# Case Study: A Nanobody Against a Trypsin Inhibitor-like Protein

The target is a pancreatic secretory trypsin inhibitor-like protein from Archosauria; the sequence used may be only one domain of it. Inhibitors of this family are best known for blocking trypsin.

Target sequence: MKATVLFLLLSLALCCYQGNAETGGAAGRGTEATCGNYNLRKGCTKIFDPICGTDNLLYGNECLLCFQNLQRNTNVRIKNRGMC

The binder is a nanobody, a single antibody domain of 118 residues, numbered here straight along the chain rather than by an antibody scheme.

Starting design: QVQLVESGGGLVQPGGSLRLSCAASGFTVSENTMNWYRQVPGQGLEWVTSIFVDDITFYADSVKGRFTVSRDNPKSTVSLQMNSLKPEDTGVYYCMANVQGEGRGSHWGQGTQVTVSS

Predicted starting complex, target first:
Amino acid sequence: MKATVLFLLLSLALCCYQGNAETGGAAGRGTEATCGNYNLRKGCTKIFDPICGTDNLLYGNECLLCFQNLQRNTNVRIKNRGMC
Amino acid sequence: QVQLVESGGGLVQPGGSLRLSCAASGFTVSENTMNWYRQVPGQGLEWVTSIFVDDITFYADSVKGRFTVSRDNPKSTVSLQMNSLKPEDTGVYYCMANVQGEGRGSHWGQGTQVTVSS
């Protein structure tokens, strides 16, 4: 239950109000990927630098997670860097 | 139970072709992203290509134009057509699926060896 009313609460008594992506709907749901660093129309590197997404699935690197989000209009975030 | 089984690897001369196949069971291939990775001797694991639910394909630069990934949903298979093969394509090729729902997780096959050598 929550309402940040007060804080208009909502947000994030733990983290305060943040209209940013960090807690857009779920506190503690990982870290936003930095997708502006990639030119997804040109492709992704082959380098295996794994990311475990907040969907608990493995992405071979951050670029691939970014491409998945773009293609599927989803918002999978980084749960941890490394394997799941 | 999710299972991925690769086949079609072998020895081929530079410039040759091979077609790899990945037989999938325990999940619906058409509803999941399917991937190929390869383990290159001395260099570790590399992403090769992905085919998404809407059949959009994505390739690493080193294979673009030479490799083609495809999917046969009724047969629950994913294929990798490899043309103009080079010695640097030598490695163990793994099929990988990120599965939603029952069997959720990232699943890997056991791999198939591709050797490109004269």
């Amino acid at each position: 239950m929550k309402a940040t009313v007060l804080f208009l609460l909502l947000s994030l008594a733990l983290c305060c109000y943040q209209g940013n992506a960090e807690t857009g709907g779920a506190a503690g749901r990982g870290t936003e990927a930095t997708c502006g660093n990639y030119n997804l129309r040109k492709g992704c590197t082959k380098i295996f630098d794994p990311i475990c997404g907040t969907d608990n699935l493995l992405y071979g690197n951050e670029c691939l997670l970014c491409f998945q989000n773009l293609q599927r209009n989803t918002n999978v975030r980084i749960k941890n860097r490394g394997m799941c | 139970q999710v299972q991925l089984v690769e086949s079609g690897g072998g020895l081929v001369q530079p410039g040759g072709s091979l077609r790899l196949s990945c037989a999938a069971s325990g999940f619906t291939v058409s509803e999941n992203t399917m991937n190929w990775y390869r383990q290159v001797p001395g260099q570790g694991l590399e992403w090769v290509t992905s085919i998404f639910v809407d059949d959009i394909t994505f390739y690493a630069d080193s294979v673009k134009g030479r490799f083609t990934v495809s999917r046969d949903n009724p047969k629950s298979t994913v294929s990798l057509q490899m043309n103009s093969l080079k010695p640097e394509d030598t490695g163990v090729y793994y099929c990988m699926a990120n599965v939603q729902g029952e069997g959720r997780g990232s699943h890997w096959g056991q791999g198939t060896q591709v050797t490109v050598s004269s």

All structures and binding outcomes below are calculated, not measured.

In its modelled pose, the starting design uses its framework as much as its loops. Binder Y37 and L45 lie against target F48, and the Y37 side chain also hydrogen-bonds to the backbone of target G60. Binder E46 forms a salt bridge with target K46, while W47 covers target C44, K46 and L64 and pairs backbone to backbone with K46. From the CDR2 loop, F52 rests on target F67 and Q68, and F58 on G43, C44 and F67. From CDR3, M96 meets target L58, N98 lies on L57, and the side chains of N98 and S106 both hydrogen-bond to the backbone of L58. W108, just past CDR3, also covers L58. This design is the first "current lead"; each variant is compared with the lead of its moment and replaces it only if predicted to bind better.

1. The first variant carries a single CDR2 edit, V53→W. It is predicted to diminish binding greatly, so the starting design remains the current lead. V53 makes only slight contact with target R72, which leaves little to lose at this position. With tryptophan there, the model no longer settles on a trustworthy placement, so no new contacts can be read. Perhaps the much larger side chain does not fit this version of the interface.

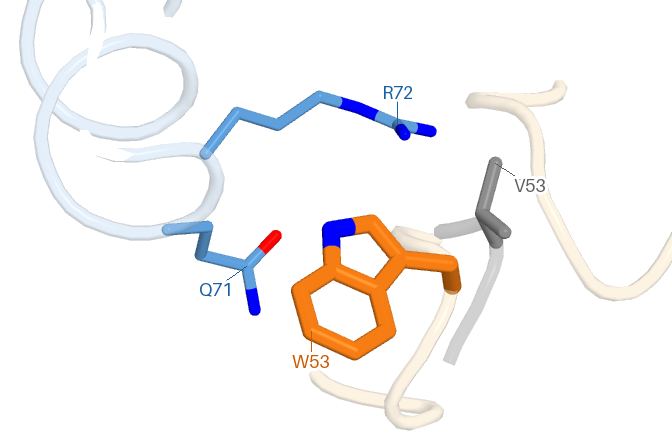
V53→W near target residues Q71 and R72, with the old side chain in gray, the new one in orange and the target's residues in blue. Here and below, any dashes link polar atoms that lie close in one sampled model; the description keeps to bonds found in a majority of the models.

2. The next variant changes two CDR3 residues, N98→H/S106→N. It comes out far behind in the prediction, and the lead stands. Both original side chains hydrogen-bond to the backbone of target L58, and N98 also lies against L57. Both replacements are polar too, yet the binder's placement becomes unreliable. One inference is that the added bulk is hard to accommodate here, though the pair does not show which edit matters more.

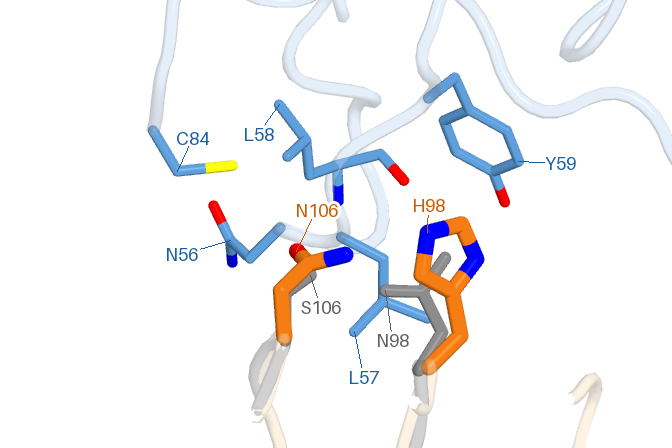
N98→H/S106→N laid onto the earlier design's pose, near target residues N56, L57, L58, Y59 and C84.

3. This variant combines D54→N/F58→I in CDR2 with N98→F/S106→G in CDR3. A large loss of binding is predicted, and the lead is unchanged. In the lead, D54 only grazes target Q71, but F58 covers G43, C44 and F67, and N98 and S106 hold the backbone of L58. Phenylalanine and glycine have no side-chain group that could replace those two hydrogen bonds, a likely contributor to the loss. With four edits at once and no dependable pose, the blame cannot be divided.

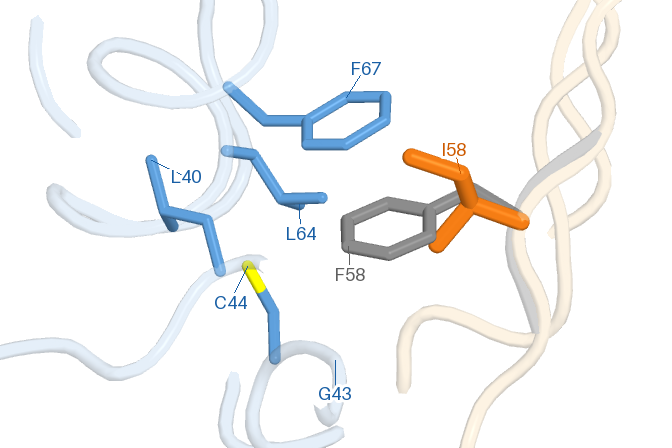
F58→I laid onto the earlier design's pose, near target residues L40, G43, C44, L64 and F67.

4. Here the edits are T33→P in CDR1, F58→M in CDR2 and N98→Y/S106→H in CDR3. The variant is predicted to bind far more weakly than the current lead, which is kept. T33 makes only a slight contact with target Q68, whereas the other three positions all carry substantial contacts. No convincing pose emerges. The larger side chains at 98 and 106 may crowd the area around target L58, but the edits at 33 and 58 could also contribute.

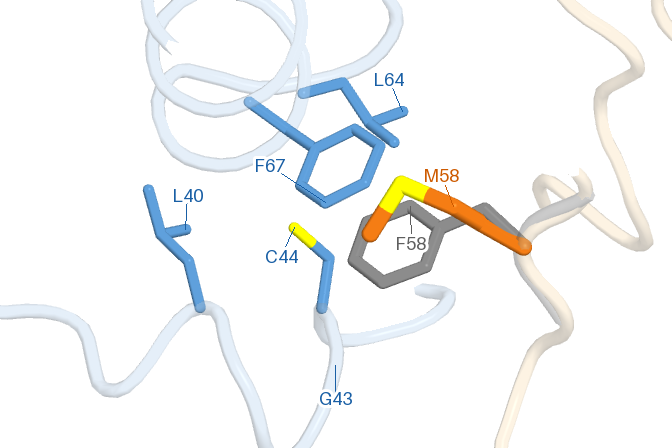
F58→M laid onto the earlier design's pose, near target residues L40, G43, C44, L64 and F67.

5. A single CDR3 edit, Q100→R, defines this variant. It is predicted to boost binding and becomes the current lead. Q100 lightly touches target D55 and L57. In its place, R100 lies close to target R72, another positive charge, which by itself should be unfavorable. The listed contacts therefore do not explain the gain.

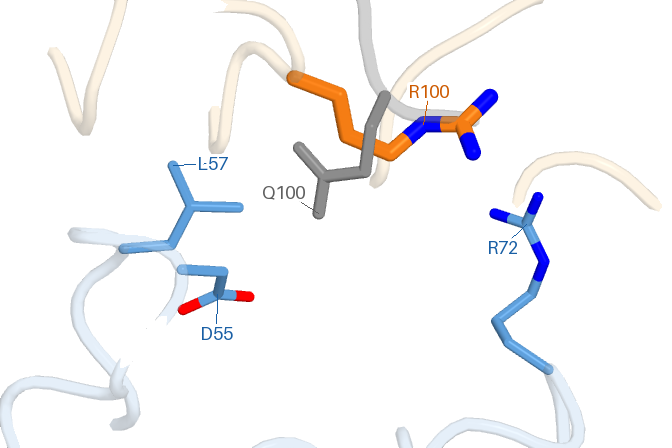
Q100→R near target residues D55, L57 and R72.

6. Two edits come together in this variant, M34→Q in CDR1 and G103→R in CDR3. It comes out ahead in the prediction and is carried forward as the new lead. Position 34 has no steady contact with the target before or after the edit. Position 103 had none either, and R103 now just reaches target N56. So slight a contact is a thin explanation, and the two edits are not separated, so the source of the gain stays open.

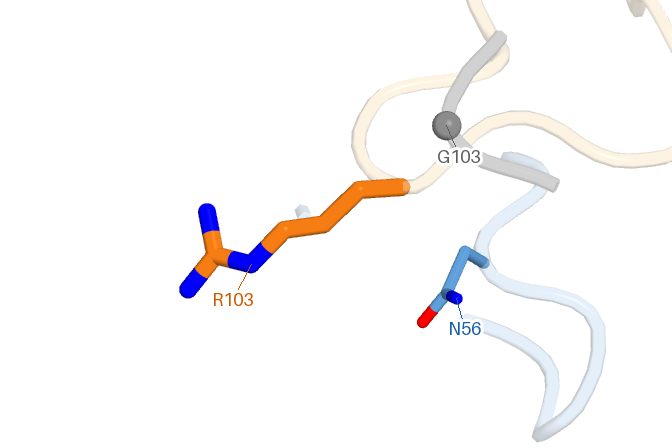
G103→R near target residue N56.

7. This variant makes the CDR3 edits N98→F/R103→N. Predicted binding falls sharply, and the current lead stays in place. N98 still packs against target L57 and hydrogen-bonds to the backbone of L58, while R103 only brushes N56. Once both are changed, the pose can no longer be trusted. A plausible reason is that phenylalanine, though able to cover a greasy surface, cannot supply the side-chain hydrogen bond that asparagine makes. The change at 103 may also play a part.

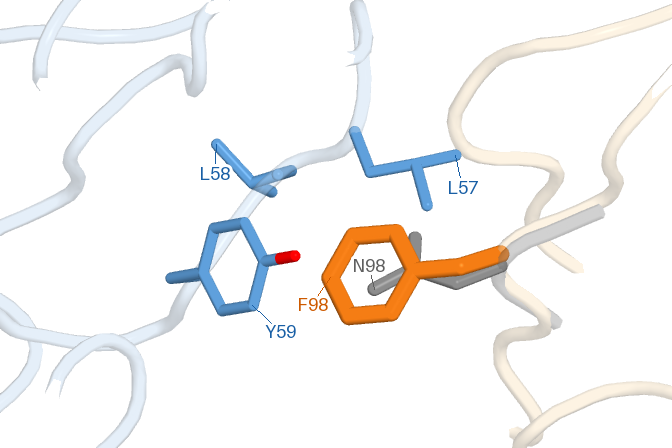
N98→F laid onto the earlier design's pose, near target residues L57, L58 and Y59.

8. Four edits are spread across the loops: T33→I in CDR1, V53→M/D54→L in CDR2 and G105→F in CDR3. The result is a large predicted drop in binding, and the lead is retained. In the current lead, V53 packs against target R72, D54 hydrogen-bonds to Q71 and forms a salt bridge with R72, and G105 pairs backbone to backbone with N56. The variant has no reliable pose. Leucine carries no charge to balance R72, which probably hurts, but the other three edits may matter as much.

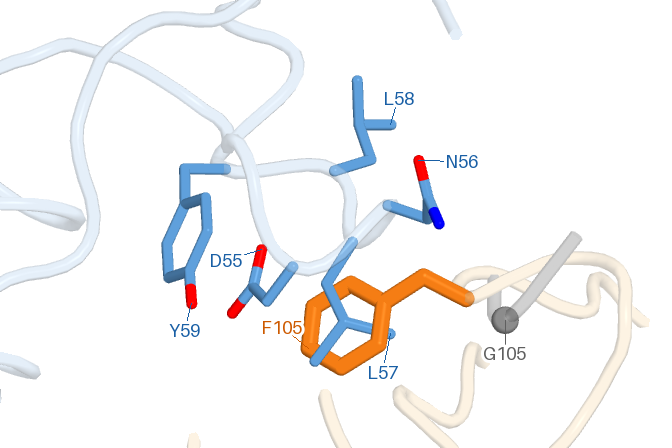
G105→F laid onto the earlier design's pose, near target residues D55, N56, L57, L58 and Y59.

9. The edits here are D54→P in CDR2 and E102→V in CDR3. The variant is predicted to diminish binding, though less drastically than many of the others, and the lead is kept. D54 gives up its hydrogen bond to target Q71 and its salt bridge with R72, and P54 makes no steady contact in return. E102 had only grazed D55 and N56, and V102 touches nothing steadily. Loss of the negative charge facing R72 is the likelier cause, although the pair leaves this unproven.

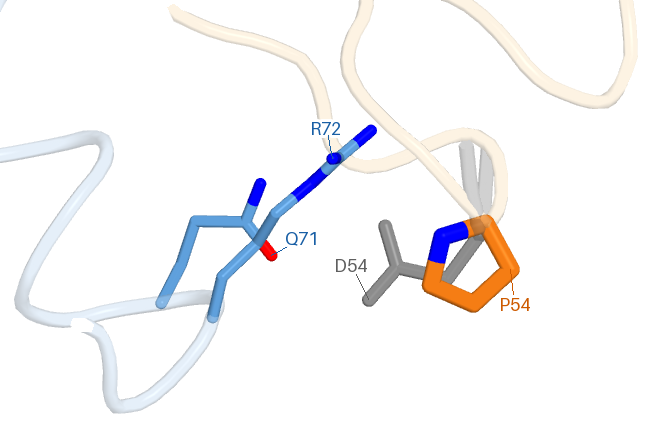
D54→P near target residues Q71 and R72.

10. This variant pairs two CDR2 edits, F52→Y/D54→E. It falls far behind the current lead in the prediction and is not carried forward. F52 covers target F67 and Q68, but Y52 makes only light contact with L58, Y59 and Q68. E54 keeps the negative charge of D54, yet in this pose it reaches neither Q71 nor R72. The whole binder shifts on the target, so these losses cannot be assigned to one edit. The added polar hydroxyl of tyrosine may suit the greasy spot at F67 less well.

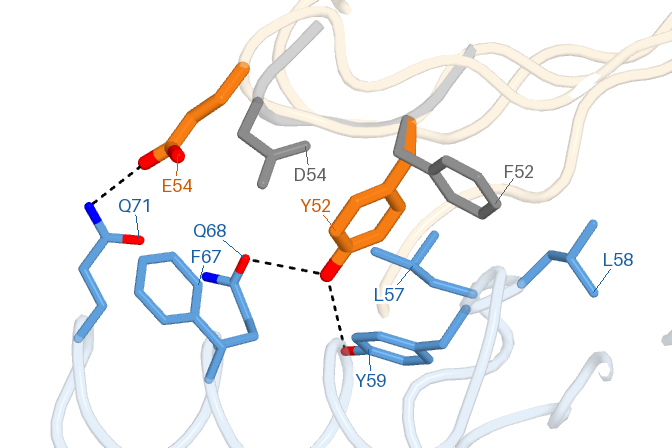
F52→Y/D54→E with the old binder laid onto the new pose, near target residues L57, L58, Y59, F67, Q68 and Q71.

11. E31→G in CDR1 joins V53→W/D54→E/F58→A in CDR2. The variant is predicted to boost binding and becomes the current lead. Position 31 has no steady contact either way. W53 now covers target Q68, R72 and T74, and its backbone hydrogen-bonds to R72. E54 keeps the salt bridge with R72 and packs against it, though the hydrogen bond to Q71 is gone. A58 gives up contacts with G43, C44 and L64 and keeps only F67. Elsewhere, W47 gains T45, F52 gains R72 and I56 gains F67. The fuller grip on R72, by a negative charge and aromatic surface, probably helps, but the four edits share the credit.

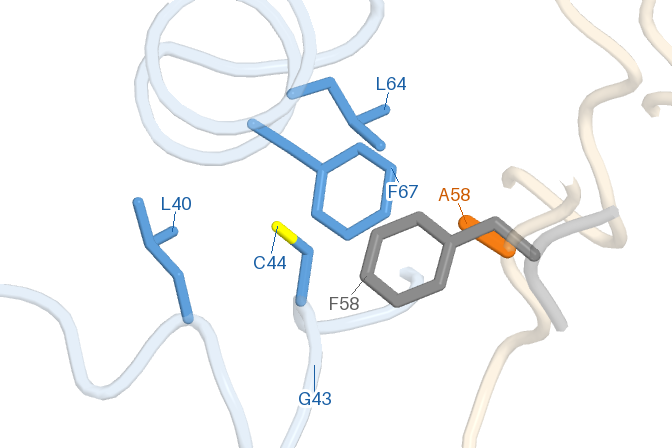
F58→A near target residues L40, G43, C44, L64 and F67.

12. One CDR3 residue changes in this variant, R104→N. Predicted binding is essentially unchanged, and the current lead remains. Neither R104 nor N104 makes a steady contact with the target. The simplest reading is that this side chain lies outside the working interface, so losing its charge costs little.

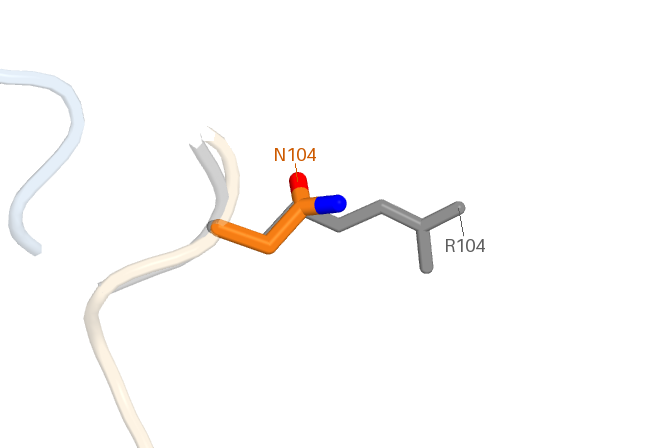
R104→N, where no target residue is close enough to be drawn.

13. W53→V/E54→G/A58→F in CDR2 are combined with R104→A in CDR3. The variant comes out behind in the prediction, and the lead holds. F58 regains target G43, C44 and L64 alongside F67, but V53 touches only R72, and G54 has no side chain to form a salt bridge. W47 loses T45, F52 loses R72, I56 loses F67, and R100 again sits near the like-charged R72. The contacts recovered by F58 apparently do not repay the weaker hold on R72, though the edits are not isolated from one another.

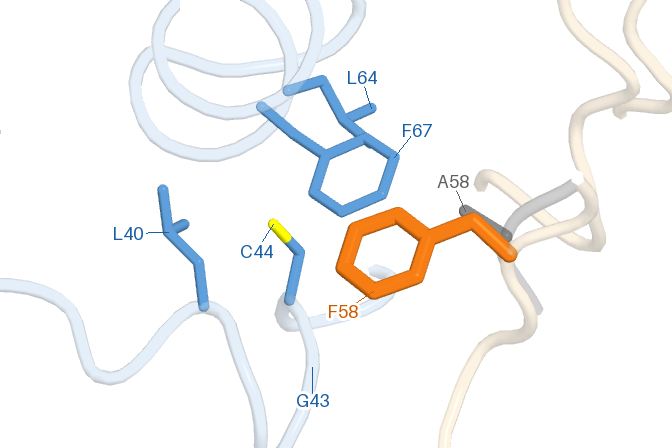
A58→F near target residues L40, G43, C44, L64 and F67.

14. This variant has one CDR2 edit, F52→R. A severe loss of binding is predicted, and the lead is unchanged. F52 packs against target F67, Q68 and R72, a largely greasy contact beside a positive charge. Arginine removes the aromatic ring and adds a second positive charge near R72, which likely explains why no dependable pose remains.

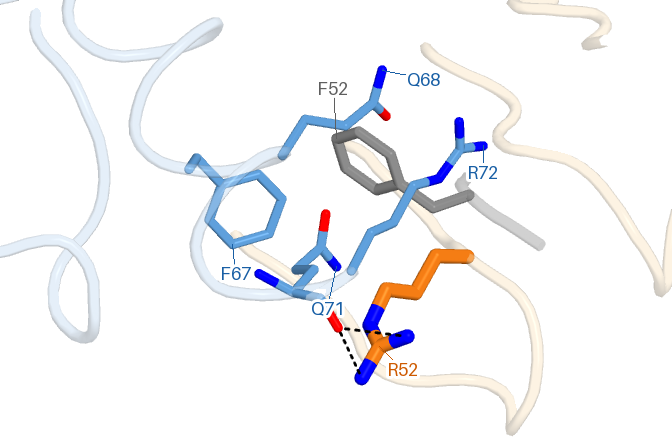
F52→R near target residues F67, Q68, Q71 and R72.

15. A single CDR1 edit, T33→N, is made here. The prediction puts it far behind the current lead, which is kept. T33 only skims target Q68, while N33 forms a hydrogen bond with it, an apparent local gain. Yet F52 loses its contact with R72, and W53 loses both its backbone hydrogen bond to R72 and its packing on T74. The new bond seems not to compensate for these losses, but the contacts alone hardly account for so large a drop.

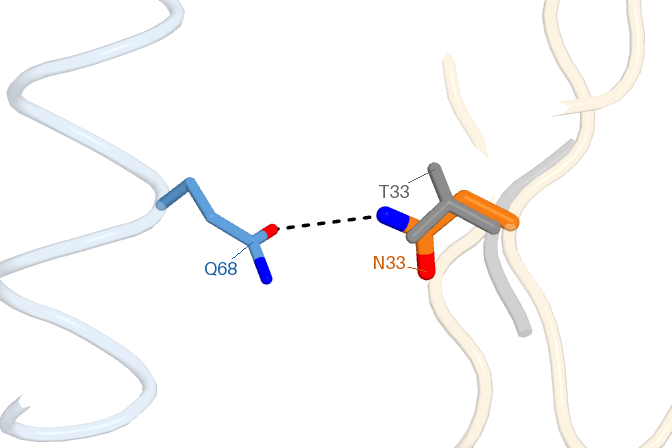
T33→N near target residue Q68.

16. The edit is S106→N, alone in CDR3. It is predicted to diminish binding, and the lead stays as it was. N106 keeps the hydrogen bond to the backbone of target L58, adds one to the backbone of N56, and packs on L57 and L58. In exchange, F52 loses Q68, W53 loses T74 and W108 loses L58. The larger side chain may gain locally while disturbing its neighbors' fit.

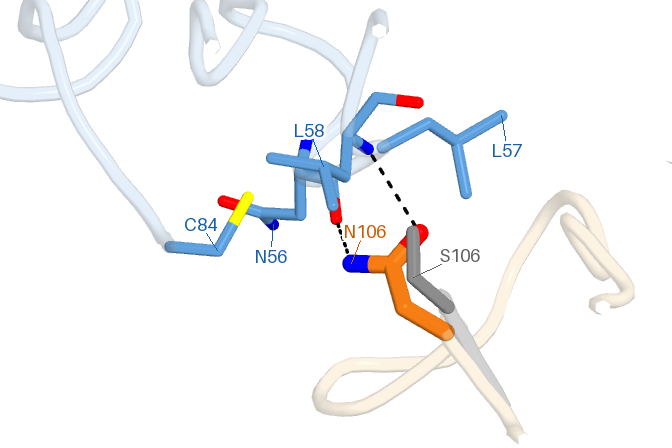
S106→N near target residues N56, L57, L58 and C84.

17. T57→M in CDR2 is joined by N98→L/R103→T/R104→Y in CDR3. The variant is predicted to bind far less well, so the current lead is retained. T57 and R103 make only slight contacts, with target F67 and N56 respectively, and R104 makes none. N98 matters more, with its packing on L57 and its hydrogen bond to the backbone of L58. Leucine cannot make that bond, a probable part of the trouble, but the pose is unreliable and the four edits remain tangled.

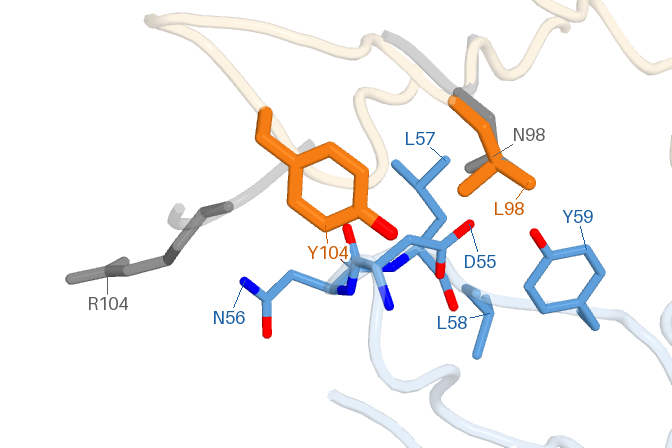
N98→L/R104→Y laid onto the earlier design's pose, near target residues D55, N56, L57, L58 and Y59.

The overall best is the variant that joined E31→G/V53→W/D54→E/F58→A to the earlier Q100→R and M34→Q/G103→R. It is predicted to bind far better than the starting design, with a confidently modelled interface.

Final design: QVQLVESGGGLVQPGGSLRLSCAASGFTVSGNTQNWYRQVPGQGLEWVTSIFWEDITAYADSVKGRFTVSRDNPKSTVSLQMNSLKPEDTGVYYCMANVRGERRGSHWGQGTQVTVSS

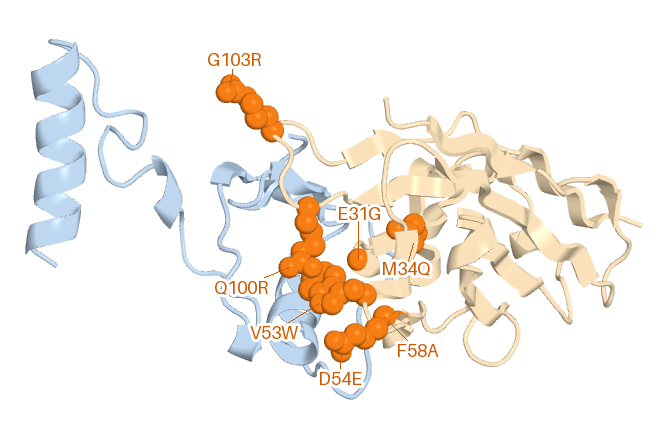
The whole final complex, with the target in pale blue, the binder in pale orange and the side chains that differ from the start as orange spheres.

## What this target wants from a binder

The predictions favor a binder that meets three neighboring features. The first is the surface around target F48, G60 and K46. Binder Y37, L45, E46 and W47 serve it with aromatic and greasy side chains and one negative charge that pairs with K46. These positions were never varied, so their importance is inferred from contacts alone.

The second is target F67 with the nearby R72. An aromatic, uncharged residue at binder position 52 looks best: arginine alone is predicted to be very harmful, and tyrosine fared badly alongside another edit. At 54, a negative charge suits R72, but glutamate succeeds only in some company. Tryptophan at 53 likewise fails alone in the starting design, yet belongs to the best combination, where 58 is alanine. These CDR2 positions are best designed together.

The third is the backbone of target L58, with L57 beside it. Asparagine at binder position 98 and serine at 106 suit it, being compact and able to hydrogen-bond. Every variant that replaced N98 is predicted to be much worse, though always with other edits. At 106, even asparagine, which keeps the bond, is predicted to cost binding when tested alone.

Arginine at position 100 is favored for reasons the contacts do not show, while position 104 tolerates asparagine. The predictions advise against positive charge at 52, loss of the negative charge at 54, and bulk at 106. They also caution against judging an edit by its new contacts alone: at 33 and 106, asparagine gains a hydrogen bond while contacts elsewhere, and predicted binding, decline.